The target is the preprotein translocase subunit SecB from Bacteroidales: MSSTESKFRFNGYQILKSLIEIRDPRGISDNLDISFKKSSGINESERKYKLELEVSIEDENKLLVIKILCNGFFEFEKDITDEERHIFFNTSAPAILFPYIRAYISTLTSLSGIKPLILPTINLSKGAVKR

The starting design is a 66-residue minibinder: GVDSELKIRIRDKDIYVKIIIFIFDKNGKLTKIKIYKFFYKNSDGSLRLLPLLQYYLLIVEEVKNQ

Predicted complex (target, then binder):
Amino acid sequence: MSSTESKFRFNGYQILKSLIEIRDPRGISDNLDISFKKSSGINESERKYKLELEVSIEDENKLLVIKILCNGFFEFEKDITDEERHIFFNTSAPAILFPYIRAYISTLTSLSGIKPLILPTINLSKGAVKR
Amino acid sequence: GVDSELKIRIRDKDIYVKIIIFIFDKNGKLTKIKIYKFFYKNSDGSLRLLPLLQYYLLIVEEVKNQ
């Protein structure tokens, strides 16, 4: 269980690429094609984890195109178990990073003068995580 | 390099969300494809996308170990 001295810490994020293209703001569909490309890296000696997500969104009519490249930076303690390590990198890190990406996309679309695009809401209390 | 890709298709007319997961080796070659259909929409039409993403990353690890 987490304590005031968490074994896994979020050190921030960076948006490295941000593209929005709008051909016709009045024809944008609520039907979406979304892609996430994941890369990650572990620095064992410094106990740092980097999660990289490239998010691509297009509406069905291809009138809205969004591409975001985001890095999330994390640290972990030396004494974490292999099971904790697995959970931290594969569950906790994405769960921490995605709210920032969701907020960024909502803000980007709103400030572009179109209907804000809000990625779907999650319910973490119902997540059944294998292992 | 990219080690996995998740594609999600959302359509108002469908009763499901289609998810396709691509797994790549260290050389960038595609090694596995998994296709999932989730029959789920909230009454307001929203989807539970982030729980699916949590499962995606865990499923990717499970598939790699098989």

The site has two parts. The binder's first strand pairs, backbone to backbone, with target strand L32 to K38. Its helix lies against target helix residues H86, N90, T91, P94 and F98 and the loop around P120. Every structure and outcome here comes from computation, with nothing measured at the bench. Each trial modifies the baseline, meaning the best design so far.

Trial 1 is E5D+R11K. Binder E5 hydrogen-bonds to target S35, and R11 forms salt bridges with target D33 and E60. What the pair does, basically, is cut predicted binding sharply. No reliable pose emerges. Both charges are preserved, so side-chain reach or shape probably matters at one or both positions.

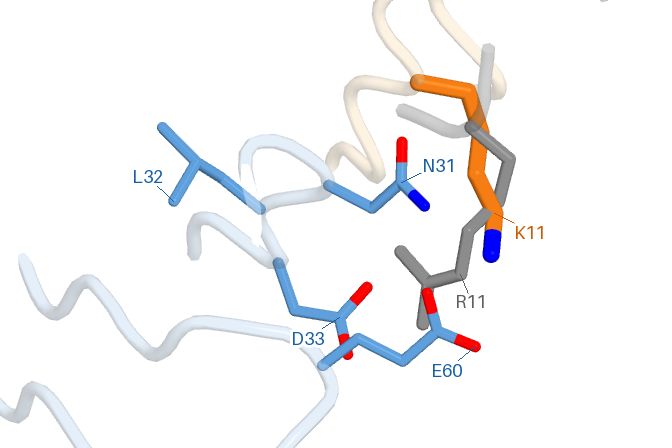
R11K beside target N31, L32, D33 and E60, with the old side chain gray, the new one orange and target residues blue. Dashes in these pictures mark polar contacts in a single prediction; the description keeps to bonds found in a majority of the models.

Trial 2 is L6F+D12G. Binder L6 pairs with and rests against target F36, while D12's backbone hydrogen-bonds to target N31. The change makes predicted binding much stronger, and this becomes the baseline. Those contacts persist, binder R9 gains a salt bridge to target D33, and E5 loses its hydrogen bond. Glycine may ease the turn after the strand, though neither substitution is tested alone.

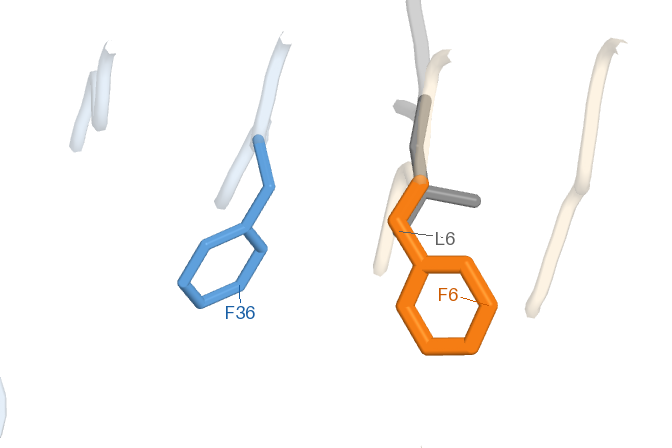
L6F beside target F36.

Trial 3 is E5W+L53F. Binder E5 lies against target K37, and binder L53 against target T91 and P94. The variant's modelled grip is far looser than before. It cannot be placed with confidence, so poor accommodation of the larger rings is only a guess.

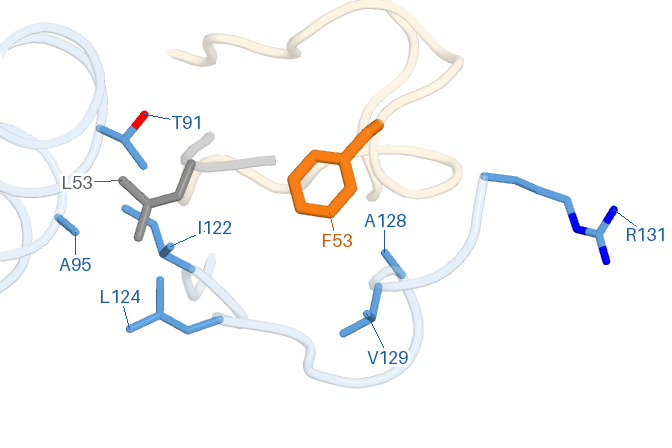
L53F laid onto the earlier pose, near target T91, A95 and I122.

Trial 4 is R48D+L58S, at binder positions with no consistent target contact in the baseline. The effect is a large boost in predicted binding, and both are carried forward. The binder shifts: D48 meets target T121 and I122, S58 grazes target N90, L49 pairs with target P120's backbone, and binder L53 reaches target F98. Reversing a charge, trimming a side chain, or both may let the helix seat better.

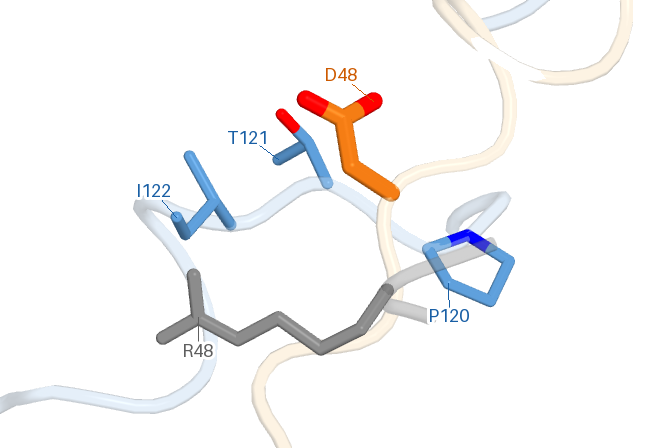
R48D by target P120, T121 and I122, with the old binder laid onto the new pose.

Trial 5 is E5D+I8E. Binder E5 touches target S35 and K37, and I8 sits against target I34 and F36. Together they make computed binding much weaker. There is no trustworthy pose to inspect, but putting a carboxylate against two hydrophobic residues is a plausible cost.

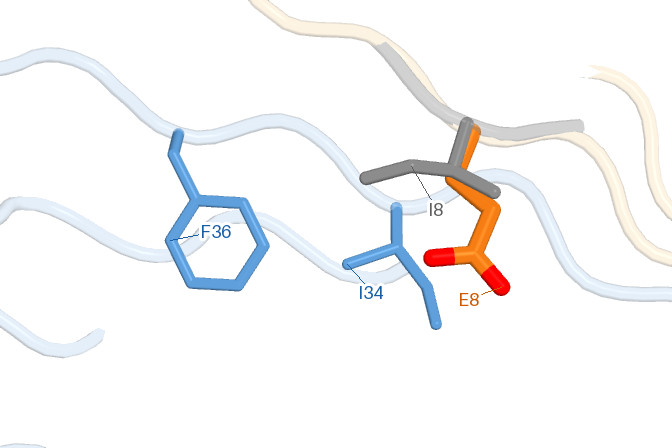
I8E beside target I34 and F36.

Trial 6 is S46Y+L50Y. Binder S46 skims target K126, while L50 nestles against target P94, A95 and F98. The predicted grip is much looser. In a shifted pose, the tyrosines only brush target N123 and I122, respectively. The space that suits leucine at position 50 may be too tight for tyrosine.

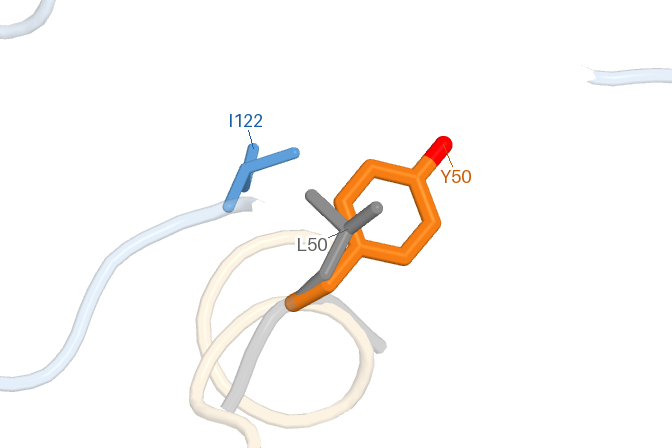
L50Y by target I122, with the old binder laid onto the new pose.

Trial 7 is D44K+L49F. Binder D44 has no regular partner; L49 contacts target F98, L119 and P120. What this does is greatly reduce expected binding. K44 stays free, and F49 touches target F36 and F98 but gives up the loop, including the backbone bond to P120. Losing that anchor could explain the drop.

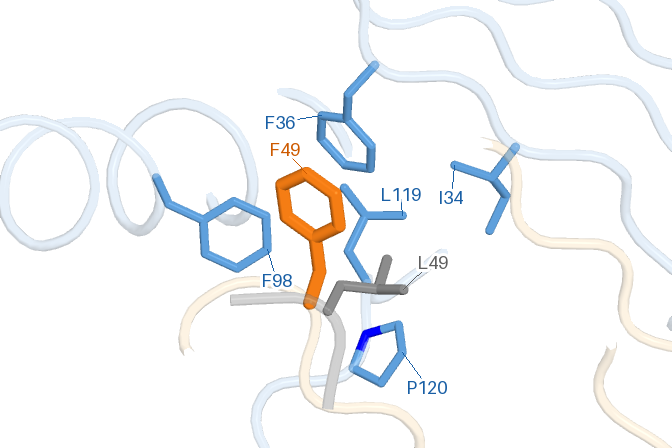
L49F among target F36, F98, L119 and P120.

Trial 8 is D48L+Q54Y. Binder D48 rests on target T121 and I122; Q54 hydrogen-bonds to target T91's backbone and touches P94. The pair makes predicted binding far weaker. The pose moves, L48 retains only target T121, and Y54 has no lasting contact. Glutamine's slim shape and amide probably suit this spot better than a ring, though D48L may share the blame.

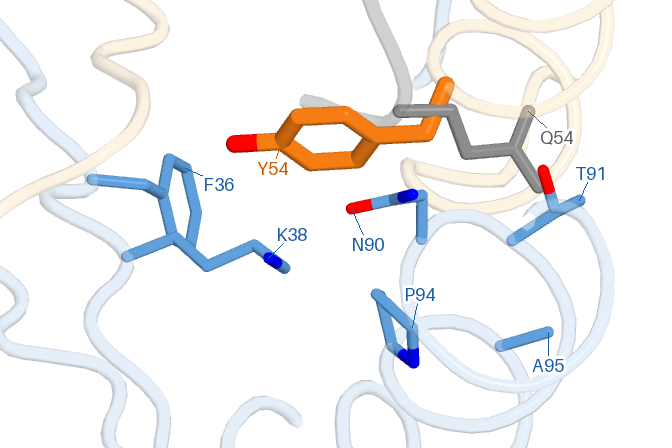
Q54Y near target N90, T91, P94 and A95.

Trial 9 is G45T+E61L. Binder G45 has no settled contact, while E61 hydrogen-bonds to target H86 and N90. This variant's computed hold is far looser. The binder repositions, and L61 touches target H86 but cannot supply those bonds, suggesting that this end of the helix needs a polar group.

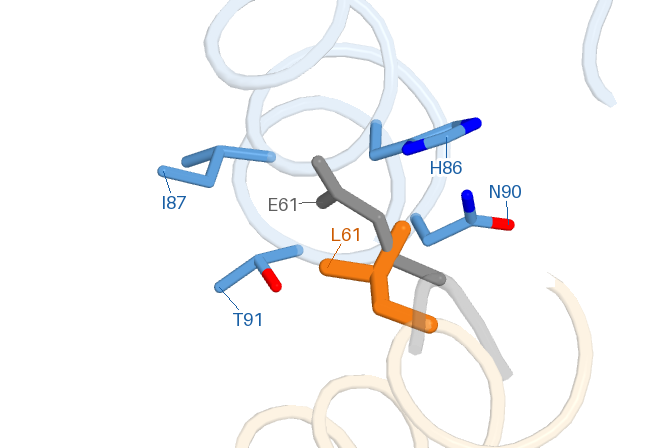
E61L by target H86 and N90, with the old binder laid onto the new pose.

Trial 10 is I10T+L57E. Binder I10 pairs with target L32, and L57 fits among target K38, L51, N90 and P94. Basically, predicted binding falls steeply. T10 keeps the pairing and adds a hydrogen bond, but E57 disengages as the pose shifts. That partly hydrophobic patch seems to disfavor a charge, despite the nearby lysine.

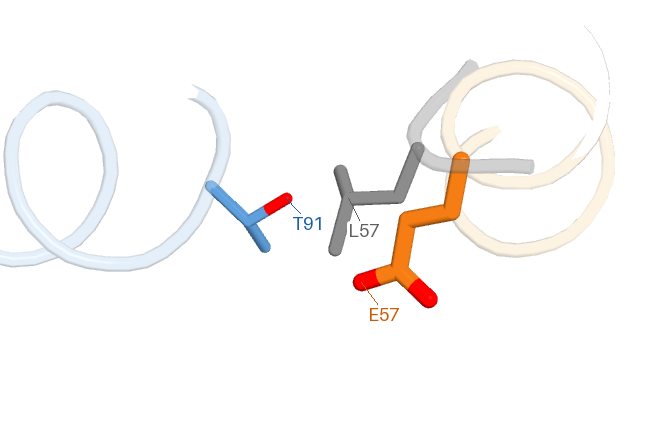
L57E by target T91, with the old binder laid onto the new pose.

Trial 11 is D44K+Q54F. Binder D44 lacks a stable contact, and Q54 engages target T91 and P94. These substitutions make modelled binding much weaker. The pose changes, and neither new residue holds on to the target. A second aromatic faring poorly at position 54 supports a role for glutamine's hydrogen bond, although D44K also recurs from a poor variant.

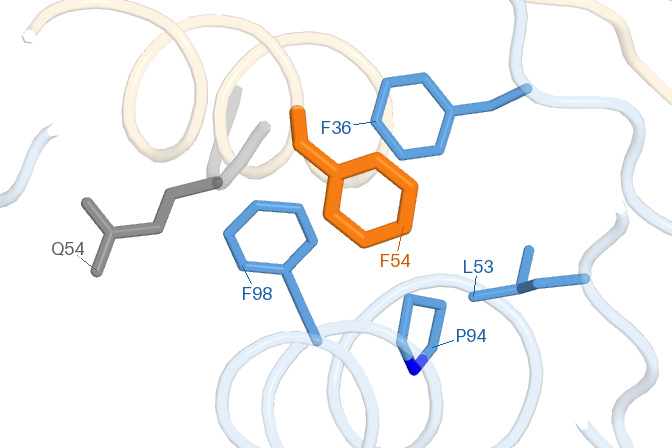
Q54F by target F36, L53, P94 and F98, with the old binder laid onto the new pose.

Trial 12 is R9V+L49E. Binder R9 bridges to target D33, and L49 spans target F98, L119 and P120. The expected grip is far looser than the baseline's. V9 loses the salt bridge. E49 keeps its neighbors and gains a bridge to target R102, but loses the backbone bond. The new ion pair probably cannot repay those losses plus the cost of burying a charge.

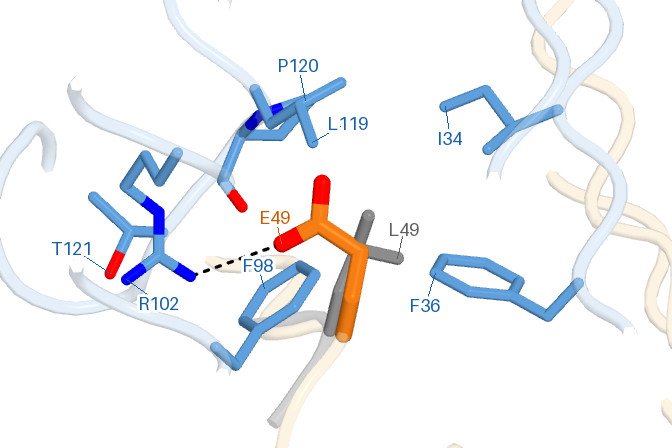
L49E among target F98, R102, L119 and P120.

Trial 13 is I8R+L49F. Binder I8 covers target I34 and F36, while L49 sits between target F98 and the P120 loop. What the combination does is slash predicted binding. No dependable pose results. As with glutamate earlier, a charge at position 8 is a likely mismatch, and F49 may compound it.

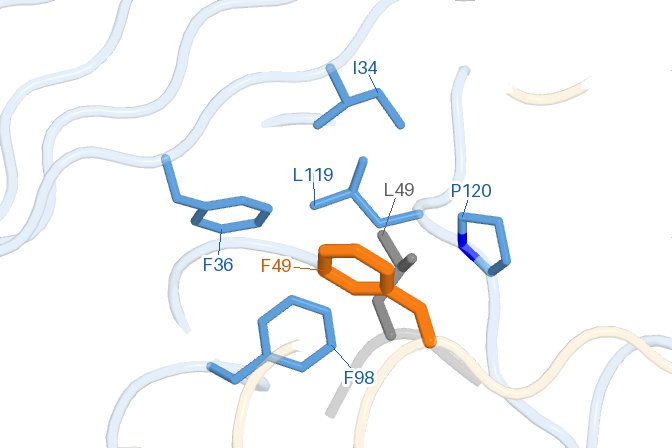
L49F laid onto the earlier pose, among target F36, F98, L119 and P120.

Trial 14 is F6L+L53Y. Binder F6 lies on target F36, and binder L53 contacts the target's F36, L53, P94 and F98. The pair makes predicted binding weaker. Both new residues keep those partners, but binder Y56, L57 and V60 lose contacts with target K38 or L51. The bulkier tyrosine may nudge the rest of the helix outward.

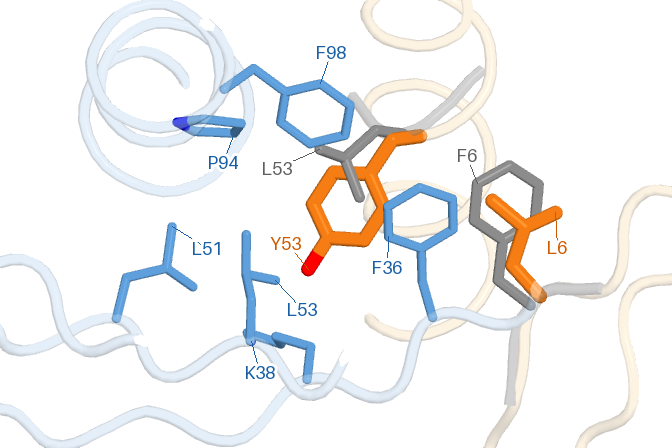
F6L+L53Y among target F36, K38, L51, L53, P94 and F98.

Trial 15 is D44H+V60A. Binder D44 has no fixed partner, and V60 leans on target K38. The modelled grip is much looser. The binder shifts, with neither new residue making a persistent contact. Alanine may be too short to reach the lysine, though every variant replacing D44 has also fared badly.

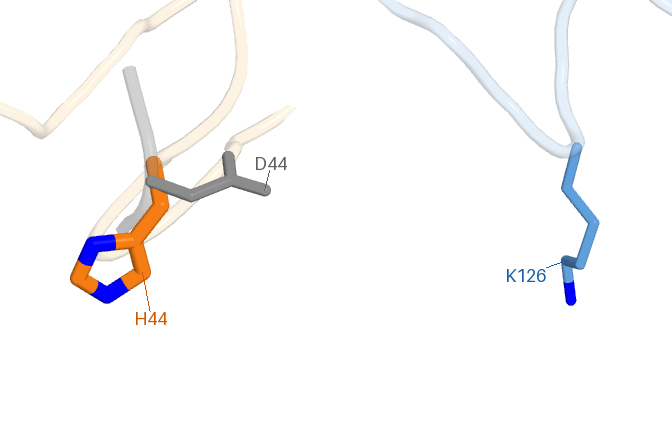
D44H near target K126.

Trial 16 is G12T+N65T. Binder G12's backbone bonds to target N31; N65 has no consistent contact. The net effect is a large reduction in predicted binding. T12 keeps the bond and T65 stays free, so the contacts don't explain it. A turn that prefers glycine would fit both this result and trial 2.

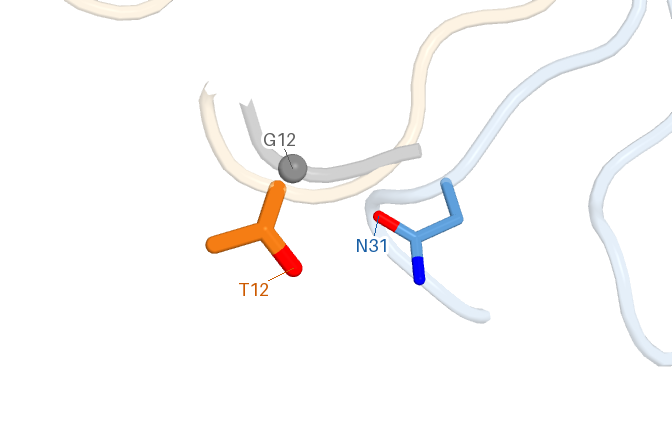
G12T beside target N31.

Trial 17 is F6L+G45V. Binder F6 pairs with and rests on target F36, while G45 is unengaged. This makes computed binding essentially no different, and the baseline stays. L6 keeps the same contacts, V45 meets target N123, and binder I8 loses its side-chain contacts with target I34 and F36. Gains and losses may cancel, and the ring at position 6 looks dispensable.

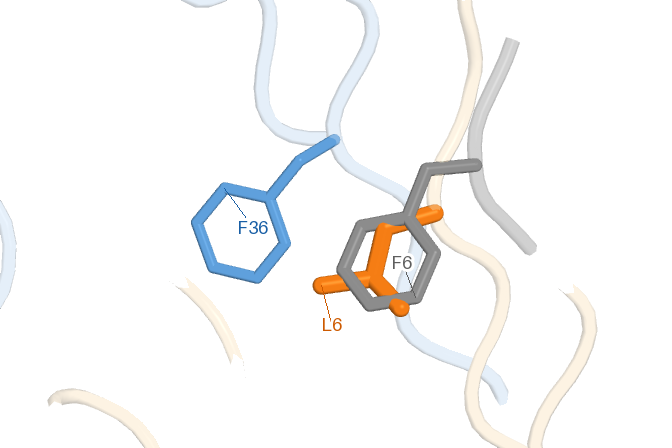
F6L beside target F36.

Trial 18 is F6L+K7M. Binder F6 sits on target F36, and K7 lightly touches target I34 and S35. The variant's predicted grip is tighter than before, making it the baseline. Both positions keep their contacts, while binder E5 settles against target S35, Y56 reaches target F36, and I8's side chain leaves target I34. Since F6L brought no gain in its other pairings, methionine may be what helps, though its own contacts don't show how.

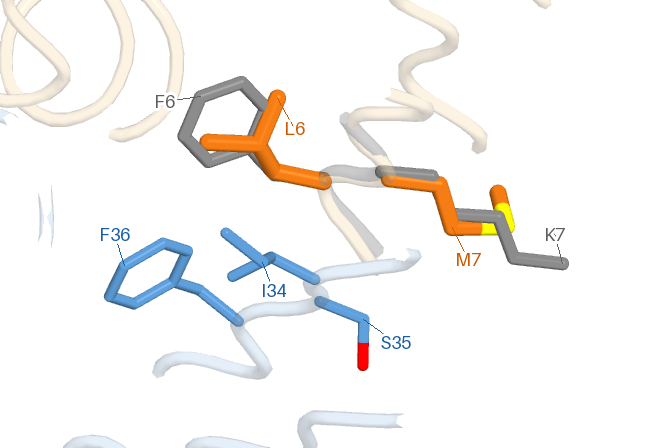
F6L+K7M beside target I34, S35 and F36.

Trial 19 is Y40L+Y56E. Binder Y40 has no regular target contact; Y56 lies against target F36 and K38 and hydrogen-bonds to the latter's backbone. What this does, basically, is reduce predicted binding severely. Neither replacement engages the target, and binder L53 loses target F36 and F98. Removing the ring at 56 probably opens up that cluster, while Y40L might disturb the binder's own fold.

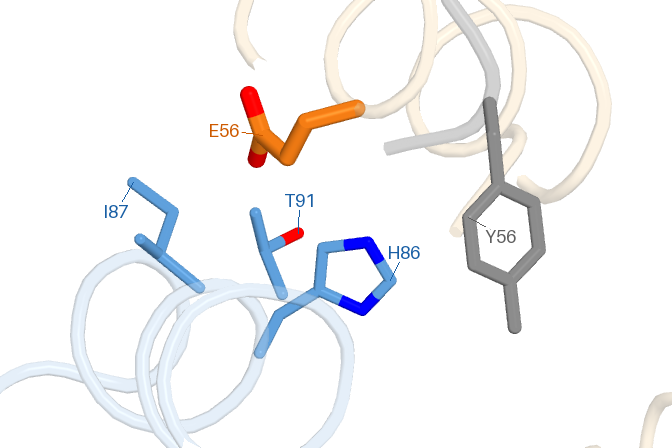
Y56E by target H86, I87 and T91, with the old binder laid onto the new pose.

The best design overall comes from trial 18 and is predicted to bind far better than the start, with a confidently modelled interface. It carries K7M+D12G+R48D+L58S, with position 6 back at leucine: GVDSELMIRIRGKDIYVKIIIFIFDKNGKLTKIKIYKFFYKNSDGSLDLLPLLQYYLSIVEEVKNQ

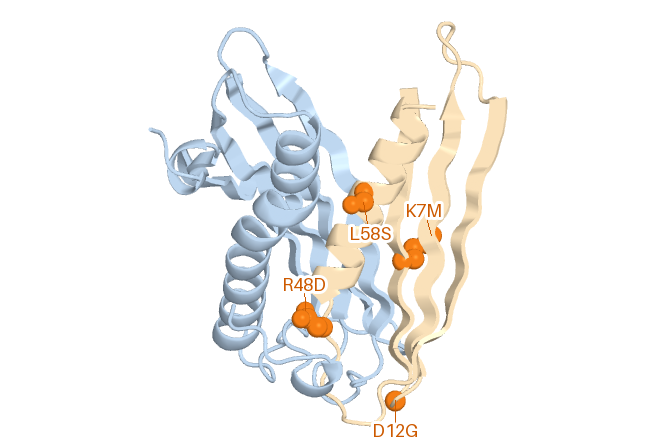
The final complex, with the target pale blue, the binder pale orange and side chains that differ from the start as orange spheres.

So what does this target want? With the caveat that substitutions always came in pairs, the predictions favor a binder strand paired along target L32 to F36. It has hydrophobic residues at 6 and 8 over target F36, and leucine is enough at 6. Binder E5 serves target S35 and K37, arginines at 9 and 11 meet the acidic patch of target D33 and E60, and methionine at 7 and glycine at 12 accompany gains.

On the binder's helix, the predictions favor leucines at 49, 50, 53 and 57 for the hydrophobic surface around target F36, P94 and F98, backed by Y56 and V60 at target K38. Polar binder residues line the edge: D48 by the target loop, Q54 bonding to target T91, a small serine at 58, and E61 bonding to target H86 and N90. The things to avoid on the binder are charges at 8, 49, 56 or 57, aromatic rings at 49, 50, 53 or 54, and swaps that strip away those edge hydrogen bonds.